# Shaping a minibinder against RsbR

The target is the sigma-B regulator RsbR from Myxococcia, possibly a single domain of it.

Target sequence: MRELATTRQENDETLARLAASNRDLEEKLTTIERQRMAIRDLSTPIIELWEDILTLPIVGVVDTQRSVEMTERLLHRIVQGKARCVIIDITGVEVVDTMTANHFIKMVKAARLLGAYCVVTGISPMIAQTLVQIGVDLSEIKTLGSLKEGLRECFLYLRKRLGAAPPSR

Starting binder, 78 residues: SEEDEGLSPEEREERAIQRFIDRFLEDYEQRYQELKRRWRREVRENGDTAASRRMRRLLRILKRSIRRIKREDRDYLQ

The predicted pose of the binder on its target:
């Protein structure tokens, strides 16, 4: 009698602890999902200009999942918005490994296949040295030191494409 | 534009580039302010989270880029 009652009390207490832990875990998962949605909305904003230029500022570490999402959003915006230029601003990228570099290259090449003139801006000396050290082929990628240089480059590109002859210079 | 009278073709092009950059700055500043409002809401509702920290990093990068363009504009006009 006492042994059976004690075991039942211990089981009831264990079940109550598990139920409380499950509720806490579910609340944390809901919070994480909400945070993930907010990160997606704000971590990879694509800023469209009236001159059909998309600007994509990249922040922090670019893992495979985020890279796929960024590429899909960029390509969709290029097609829907008929974007002619893309500025990928990596000022916020502090560390590049081989996987991250390959993601950037694939994104640039995909954008170019859709007809967008793509430039990369904000390359720091440290990132440039890392890209050279890991053997990334940058020969086909236009790189510039600042966002202003990228905007200038895109403006000049668009003037040439609109059929106006450039000034004789 | 009326300011372009008497300018060489090269000077006209540079003025056009600068007007384009100025319009970009206006839009970029609006996006910065929108992100700042969303960051303030995130911090108010959820505190210091991975999302709020990422928004803050993006805000710093956007503001640094805006400040750099404005500084380069002043240096060019000097």
């Amino acid at each position: 009698m006492r042994e059976l009652a004690t075991t039942r009390q211990e089981n009831d207490e264990t079940l109550a602890r598990l139920a409380a832990s499950n509720r806490d875990l579910e609340e944390k998962l809901t919070t994480i999902e909400r945070q993930r949605m907010a990160i997606r909305d704000l971590s990879t904003p694509i800023i469209e200009l009236w001159e059909d230029i998309l600007t994509l500022p990249i922040v922090g570490v670019v893992d495979t999942q985020r890279s796929v999402e960024m590429t899909e959003r960029l390509l969709h915006r290029i097609v829907q918005g008929k974007a002619r230029c893309v500025i990928i601003d990596i000022t916020g990228v502090e560390v590049v490994d081989t996987m991250t570099a390959n993601h950037f290259i694939k994104m640039v090449k995909a954008a170019r296949l859709l007809g967008a003139y793509c430039v990369v801006t904000g390359i720091s000396p440290m990132i440039a040295q890392t890209l050279v050290q890991i053997g990334v082929d940058l020969s086909e990628i236009k790189t510039l030191g600042s966002l202003k240089e990228g905007l200038r480059e895109c403006f000049l590109y668009l003037r040439k494409r609109l059929g106006a002859a450039p000034p004789s210079r | 534009s009326e300011e372009d009278e008497g300018l060489s073709p090269e000077e006209r092009e540079e003025r056009a580039i600068q007007r384009f950059i100025d319009r970009f700055l206006e839009d970029y500043e609006q996006r910065y302010q929108e992100l700042k409002r969303r960051w303030r809401r995130e911090v108010r509702e959820n505190g210091d989270t991975a999302a709020s920290r990422r928004m803050r990093r993006l805000l710093r990068i956007l503001k640094r880029s805006i400040r750099r363009i404005k500084r380069e504009d002043r240096d060019y006009l000097q």

The binder presents two helices. The first lies against a target surface that includes W50, L147, L151 and F155, with charged K148, R152 and R159 alongside. The second reaches target I39, S43, V59 and G92. All structures and binding outcomes here come from computation, not experiment.

Every replacement is in the binder and is made on the current lead, the best design so far.

## Trial 1

Is replacing E with M at position 13 and F with W at position 24 predicted to enhance binding?

Prediction: No, binding is about the same, and the starting design remains the current lead. Position 13 trades target L156 and a salt bridge to R159 for F155. In the shifted pose, the larger W24 keeps target L147 and exchanges L151 for T55, P57 and D89. Gains and losses may balance.

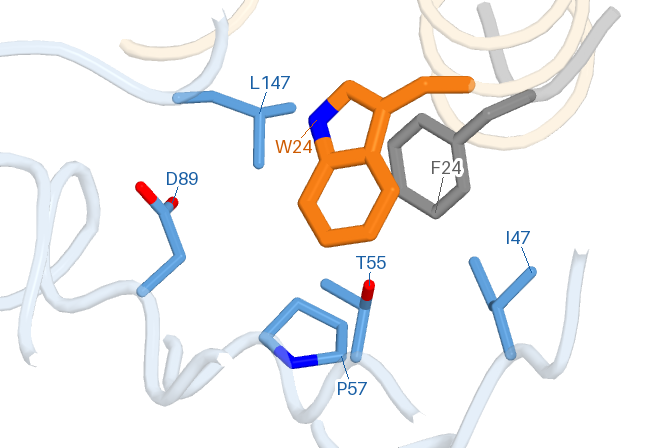
F to W at position 24 near target T55, P57, D89 and L147, with the old side chain gray, the new one orange and target residues blue. Each close-up shows one of several predicted models, with close polar atoms joined by dashes; the text goes by what most predictions agree on, which may be fewer bonds.

## Trial 2

With E to V at position 14, F to N at position 24 and R to L at position 64, would the modelled complex be more or less stable?

Prediction: Far less stable, and the set is dropped. No reliable pose emerges. E14 pairs with target R152 in the current lead, F24 rests on L147 and L151, and R64 only grazes T91. Small, polar asparagine probably suits those leucines poorly, though any of the replacements could contribute.

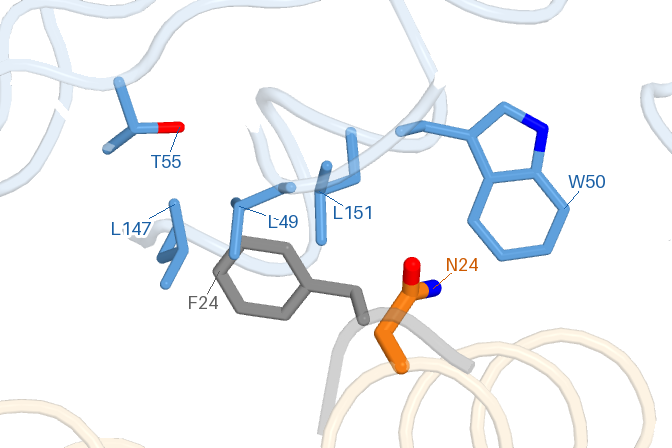
F to N at position 24, with target L147 and L151.

## Trial 3

Do E to F at position 13 and R to Q at position 57 improve, impair or maintain predicted binding?

Prediction: They likely maintain it, so the current lead stands. F13 gives up the salt bridge but lies against target F155, R159 and P166, which may compensate. Position 57 has no lasting target contact in either form.

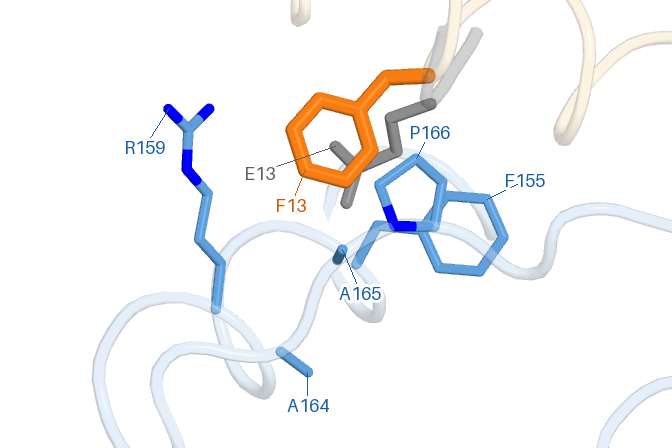
E to F at position 13, with target F155, R159 and P166.

## Trial 4

Is the variant with E to T at position 13 and Y to V at position 28 an improvement or a regression in expected binding?

Prediction: A large regression, and it is discarded. Its placement is too uncertain to read contacts. Losing E13's salt bridge is tolerated in trials 1 and 3, so other causes seem likelier: valine may fall short of target L147, which Y28 touches, and both new residues branch near the backbone, which tends to destabilize helices.

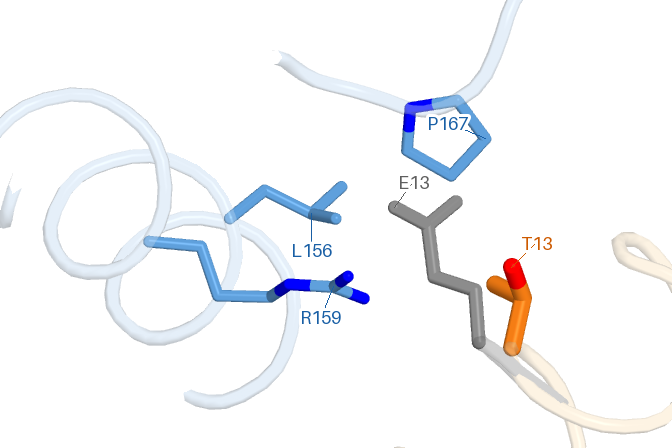
E to T at position 13, with target L156 and R159.

## Trial 5

Do I to T at position 17 and L to F at position 35 leave predicted binding unchanged?

Prediction: Yes, roughly, and neither is kept. I17 spans target R152, F155 and L156, whereas the more polar T17 meets only K148. F35 adds target I39 to the existing L42 contact, perhaps offsetting that loss.

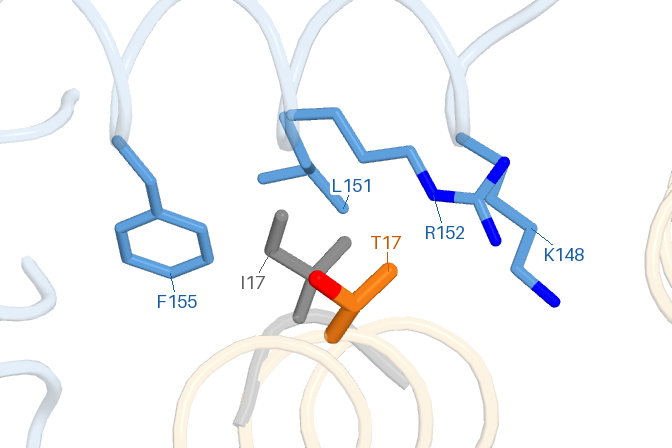
I to T at position 17, with target K148, R152 and F155.

## Trial 6

Do I to Q at position 21 and R to Y at position 68 make a stronger or a weaker binder in the prediction?

Prediction: A weaker one, so the current lead stays. I21 leans on target K148, but Q21 scarcely reaches it. Position 68 moves from target S146 to T91, and binder F20 loses target F155. Lysine's long hydrocarbon stem may prefer a nonpolar neighbor.

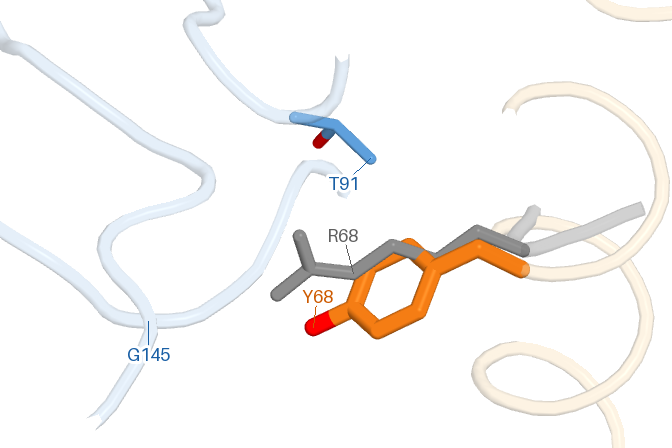
R to Y at position 68, with target T91 and G145.

## Trial 7

Are E to Y at position 14 and I to M at position 61 expected to enhance binding?

Prediction: No, they reduce it and are set aside. Y14 forfeits the salt bridge to target R152 and finds no stable partner. M61 keeps target V59 while exchanging G92 for G60 and E94. The lost charge pair is a plausible cost, though not an isolated one.

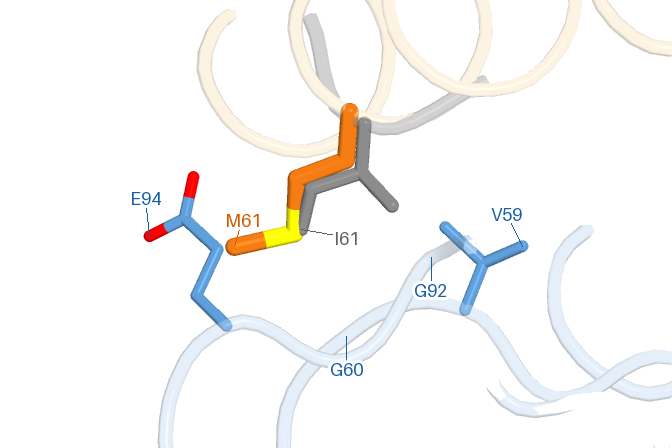
I to M at position 61, with target V59, G60, G92 and E94.

## Trial 8

If F to E at position 20 and R to E at position 54 go in, is the computed complex more or less stable?

Prediction: Much less stable, with no dependable pose, and both are rejected. In the current lead, F20 nestles among target E51, I53, L151 and F155, while R54 touches I39 and hydrogen-bonds to S43. A negative charge among nonpolar residues and beside another glutamate is probably costly at position 20.

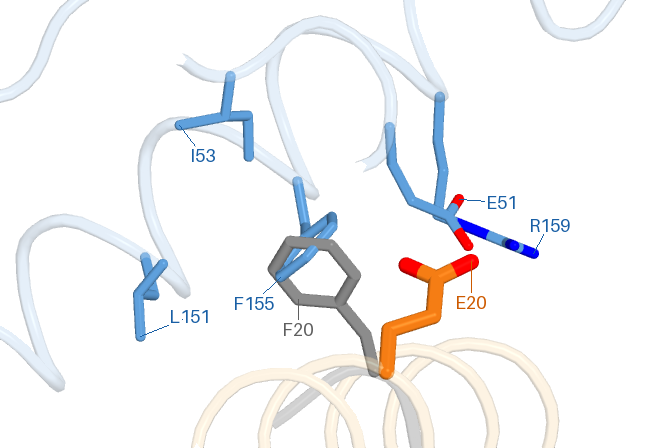
F to E at position 20, with target E51, I53, L151 and F155.

## Trial 9

Should P to E at position 9 and L to F at position 58 improve, impair or maintain modelled binding?

Prediction: They likely maintain it and are not adopted. Previously unengaged, position 9 forms a salt bridge with target R159. F58 contacts target I39, S43 and V59, where leucine only brushes L42 and V59. However, binder D27 loses target W50 and binder M55 loses target L42, possibly cancelling the gains.

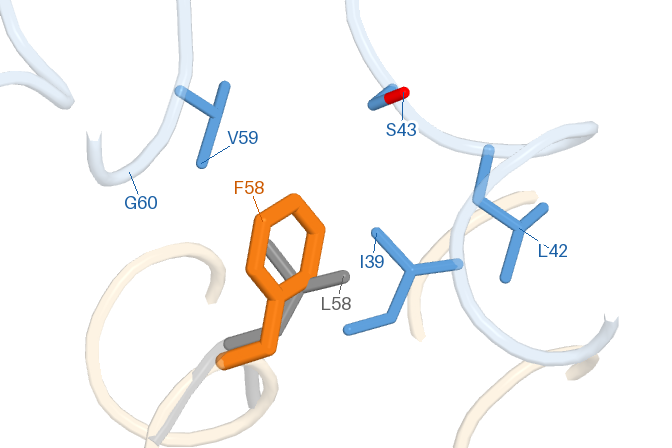
L to F at position 58, with target I39, S43 and V59.

## Trial 10

For predicted binding, are I to K at position 21 and F to M at position 24 an improvement or a regression?

Prediction: A regression, leaving the current lead in place. K21 loses the packing on target K148 and merely skims L147; the like charges may repel. M24 retains target L147 and swaps L151 for T55 and P57. As in trial 6, a polar residue at position 21 accompanies a decline.

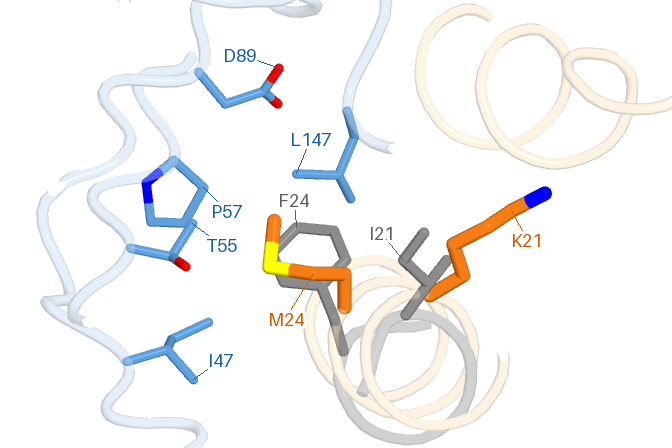
F to M at position 24 and I to K at position 21, with target T55, P57 and L147.

## Trial 11

Is computed binding unchanged by Q to N at position 18 and D to P at position 27?

Prediction: No, it goes down, and the pair is dropped. The shorter N18 loses a marginal contact with target K148, and position 27 moves from target W50 to I47. Proline lacks the backbone hydrogen that a helix needs, so it may distort the first helix.

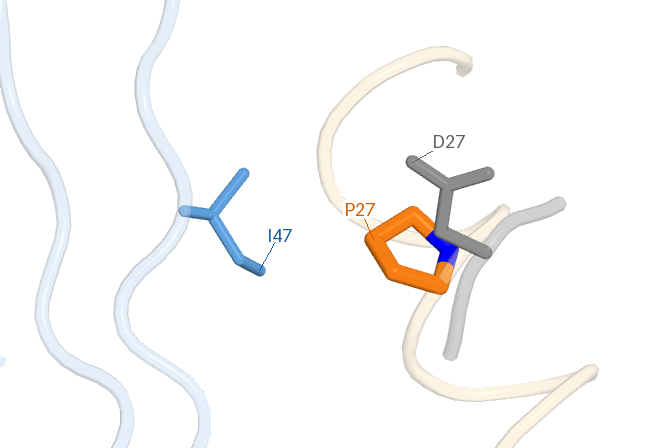
D to P at position 27, with target I47.

## Trial 12

With E to I at position 13, A to I at position 16 and R to Q at position 68, is the binder predicted to be stronger or weaker?

Prediction: Far weaker, so nothing carries forward. The variant cannot be placed with confidence. The original residues contact target L156 and R159, F155, and S146, respectively. Two branched side chains a turn apart might crowd the interface or strain the helix.

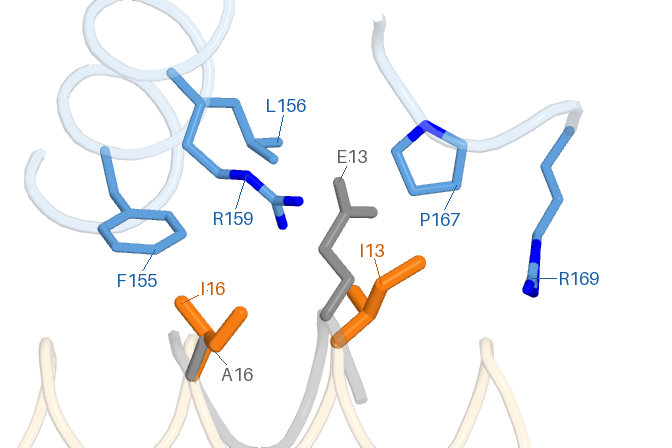
E to I at position 13 and A to I at position 16, with target F155, L156 and R159.

## Trial 13

Do R to L at position 54 and R to W at position 57 enhance expected binding?

Prediction: No, they reduce it sharply and are discarded. No trustworthy pose results. Leucine cannot reproduce R54's hydrogen bond to target S43, and tryptophan adds bulk where R57 has no regular partner. With trial 8, this hints that position 54 prefers a long, basic side chain.

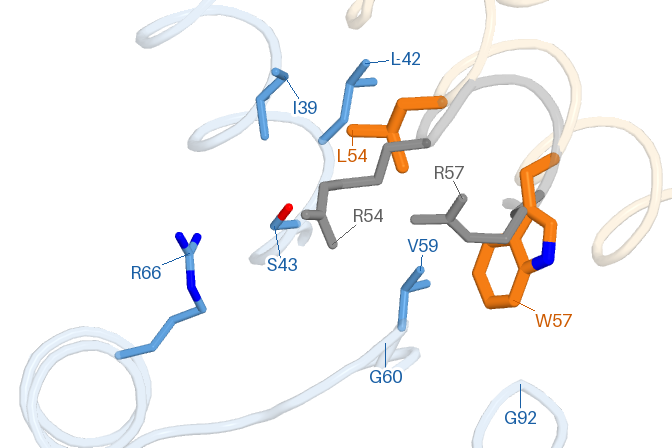
R to L at position 54 and R to W at position 57, with target I39, S43 and V59.

## Trial 14

Would D to I at position 27, R to F at position 31 and L to I at position 35 make the modelled complex more or less stable?

Prediction: More stable, and this variant becomes the current lead. As the pose shifts, position 27 leaves target W50 for I47. F31 covers target L42 and P45, where arginine has no consistent contact, and I35 stays on L42. Together they plausibly match a nonpolar strip of the target better.

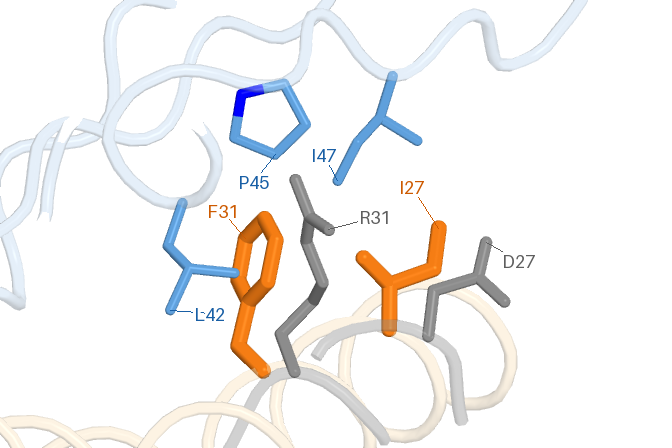
R to F at position 31 and D to I at position 27, with target L42, P45 and I47.

## Trial 15

Are E to D at position 14 and R to K at position 54 expected to improve, impair or maintain binding?

Prediction: They likely maintain it, and the trial 14 design stays. Both preserve charge. D14 still pairs with target R152, and K54 touches target I39 as arginine does in the current lead. Exact side-chain length seems to matter little here.

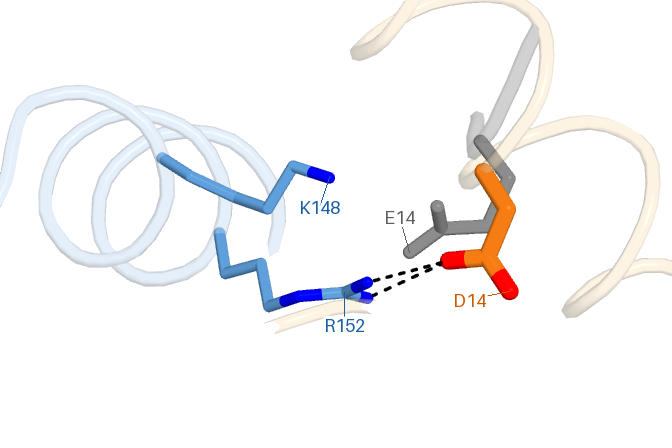
E to D at position 14, with target K148 and R152.

## Trial 16

Are Y to R at position 28 and L to M at position 62 a predicted improvement or regression in binding?

Prediction: An improvement, and both join the current lead. R28 keeps target P57 but loses V59, while M62 remains on V59. These contacts alone do not explain the result. Binder I35, L58 and S65 gain target I39, S43 and T91, respectively, suggesting closer seating, although some polar contacts disappear.

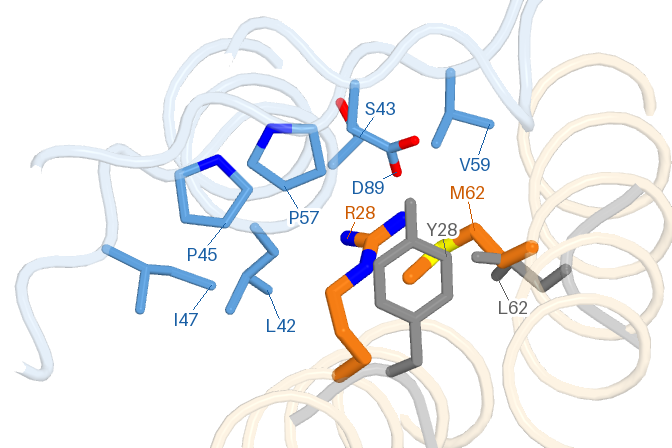
Y to R at position 28 and L to M at position 62, with target P57 and V59.

## Trial 17

Do A to I at position 16 and R to V at position 23 leave expected binding unchanged?

Prediction: No, it falls, and the trial 16 design stays. I16 touches target F155 just as alanine does, while the short V23 loses arginine's contact with target L49. That lost reach may matter, as may two more branched residues in the helix.

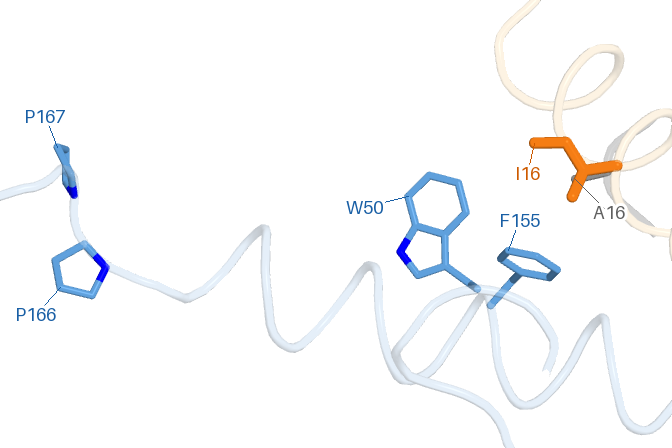
A to I at position 16, with target W50 and F155.

## Trial 18

Do F to Q at position 31 and I to L at position 61 give a stronger or a weaker binder in the prediction?

Prediction: A stronger one, and both are kept. Q31 retains target L42 but loses P45; L61 retains target V59 and E94 but loses G92. The benefit may be indirect: binder R28 now hydrogen-bonds to the backbone of target L42, binder R60 pairs with target E94, and binder A16 meets target W50. Evidently position 31 does not need an aromatic ring.

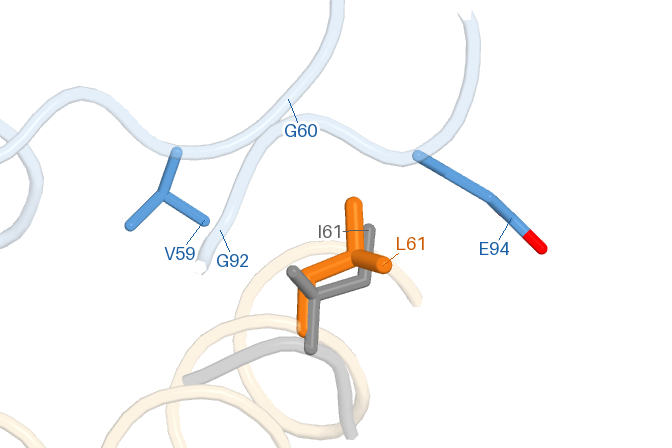
I to L at position 61, with target V59, G92 and E94.

## The resulting design

The trial 18 design is the best overall, with a confidently modelled interface and far better predicted binding than the start. It carries I27, R28, Q31, I35, L61 and M62.

Final sequence: SEEDEGLSPEEREERAIQRFIDRFLEIREQQYQEIKRRWRREVRENGDTAASRRMRRLLRLMKRSIRRIKREDRDYLQ

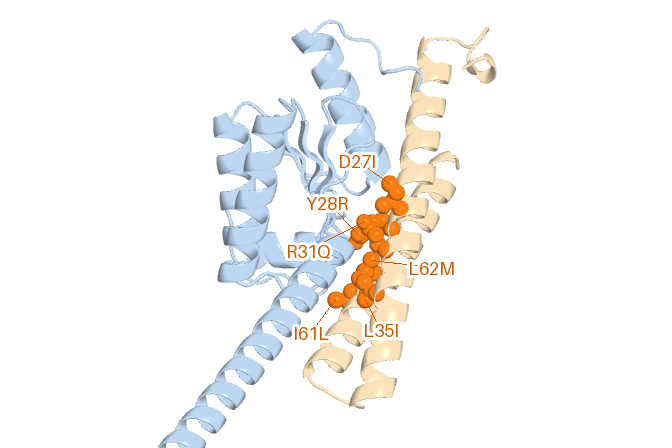
The whole final complex, with the target pale blue, the binder pale orange and side chains that differ from the start as orange spheres.

## What this target wants

The predictions favor a nonpolar face on the binder's first helix. I17 and I21 lie on target K148 and L151, F20 on L49, W50 and L151, and F24 on I47, T55, P57 and L147. I27 and I35 extend that face across target I47, L42 and I39. On the second helix, L58, L61 and M62 gather around target V59.

They also favor matched polar groups around this core. An acid at binder position 14 meets target K148 and R152, and D73 also pairs with K148. Binder R60 and R64 pair with target E94, while R28 and R68 hydrogen-bond to the target's backbone.

The predictions disfavor variants with polar residues at binder positions 20, 21 or 24, proline at 27, branched residues at 13 or 16, or no positive charge at 54. Because replacements always come in groups, these are tendencies rather than proven effects of single residues.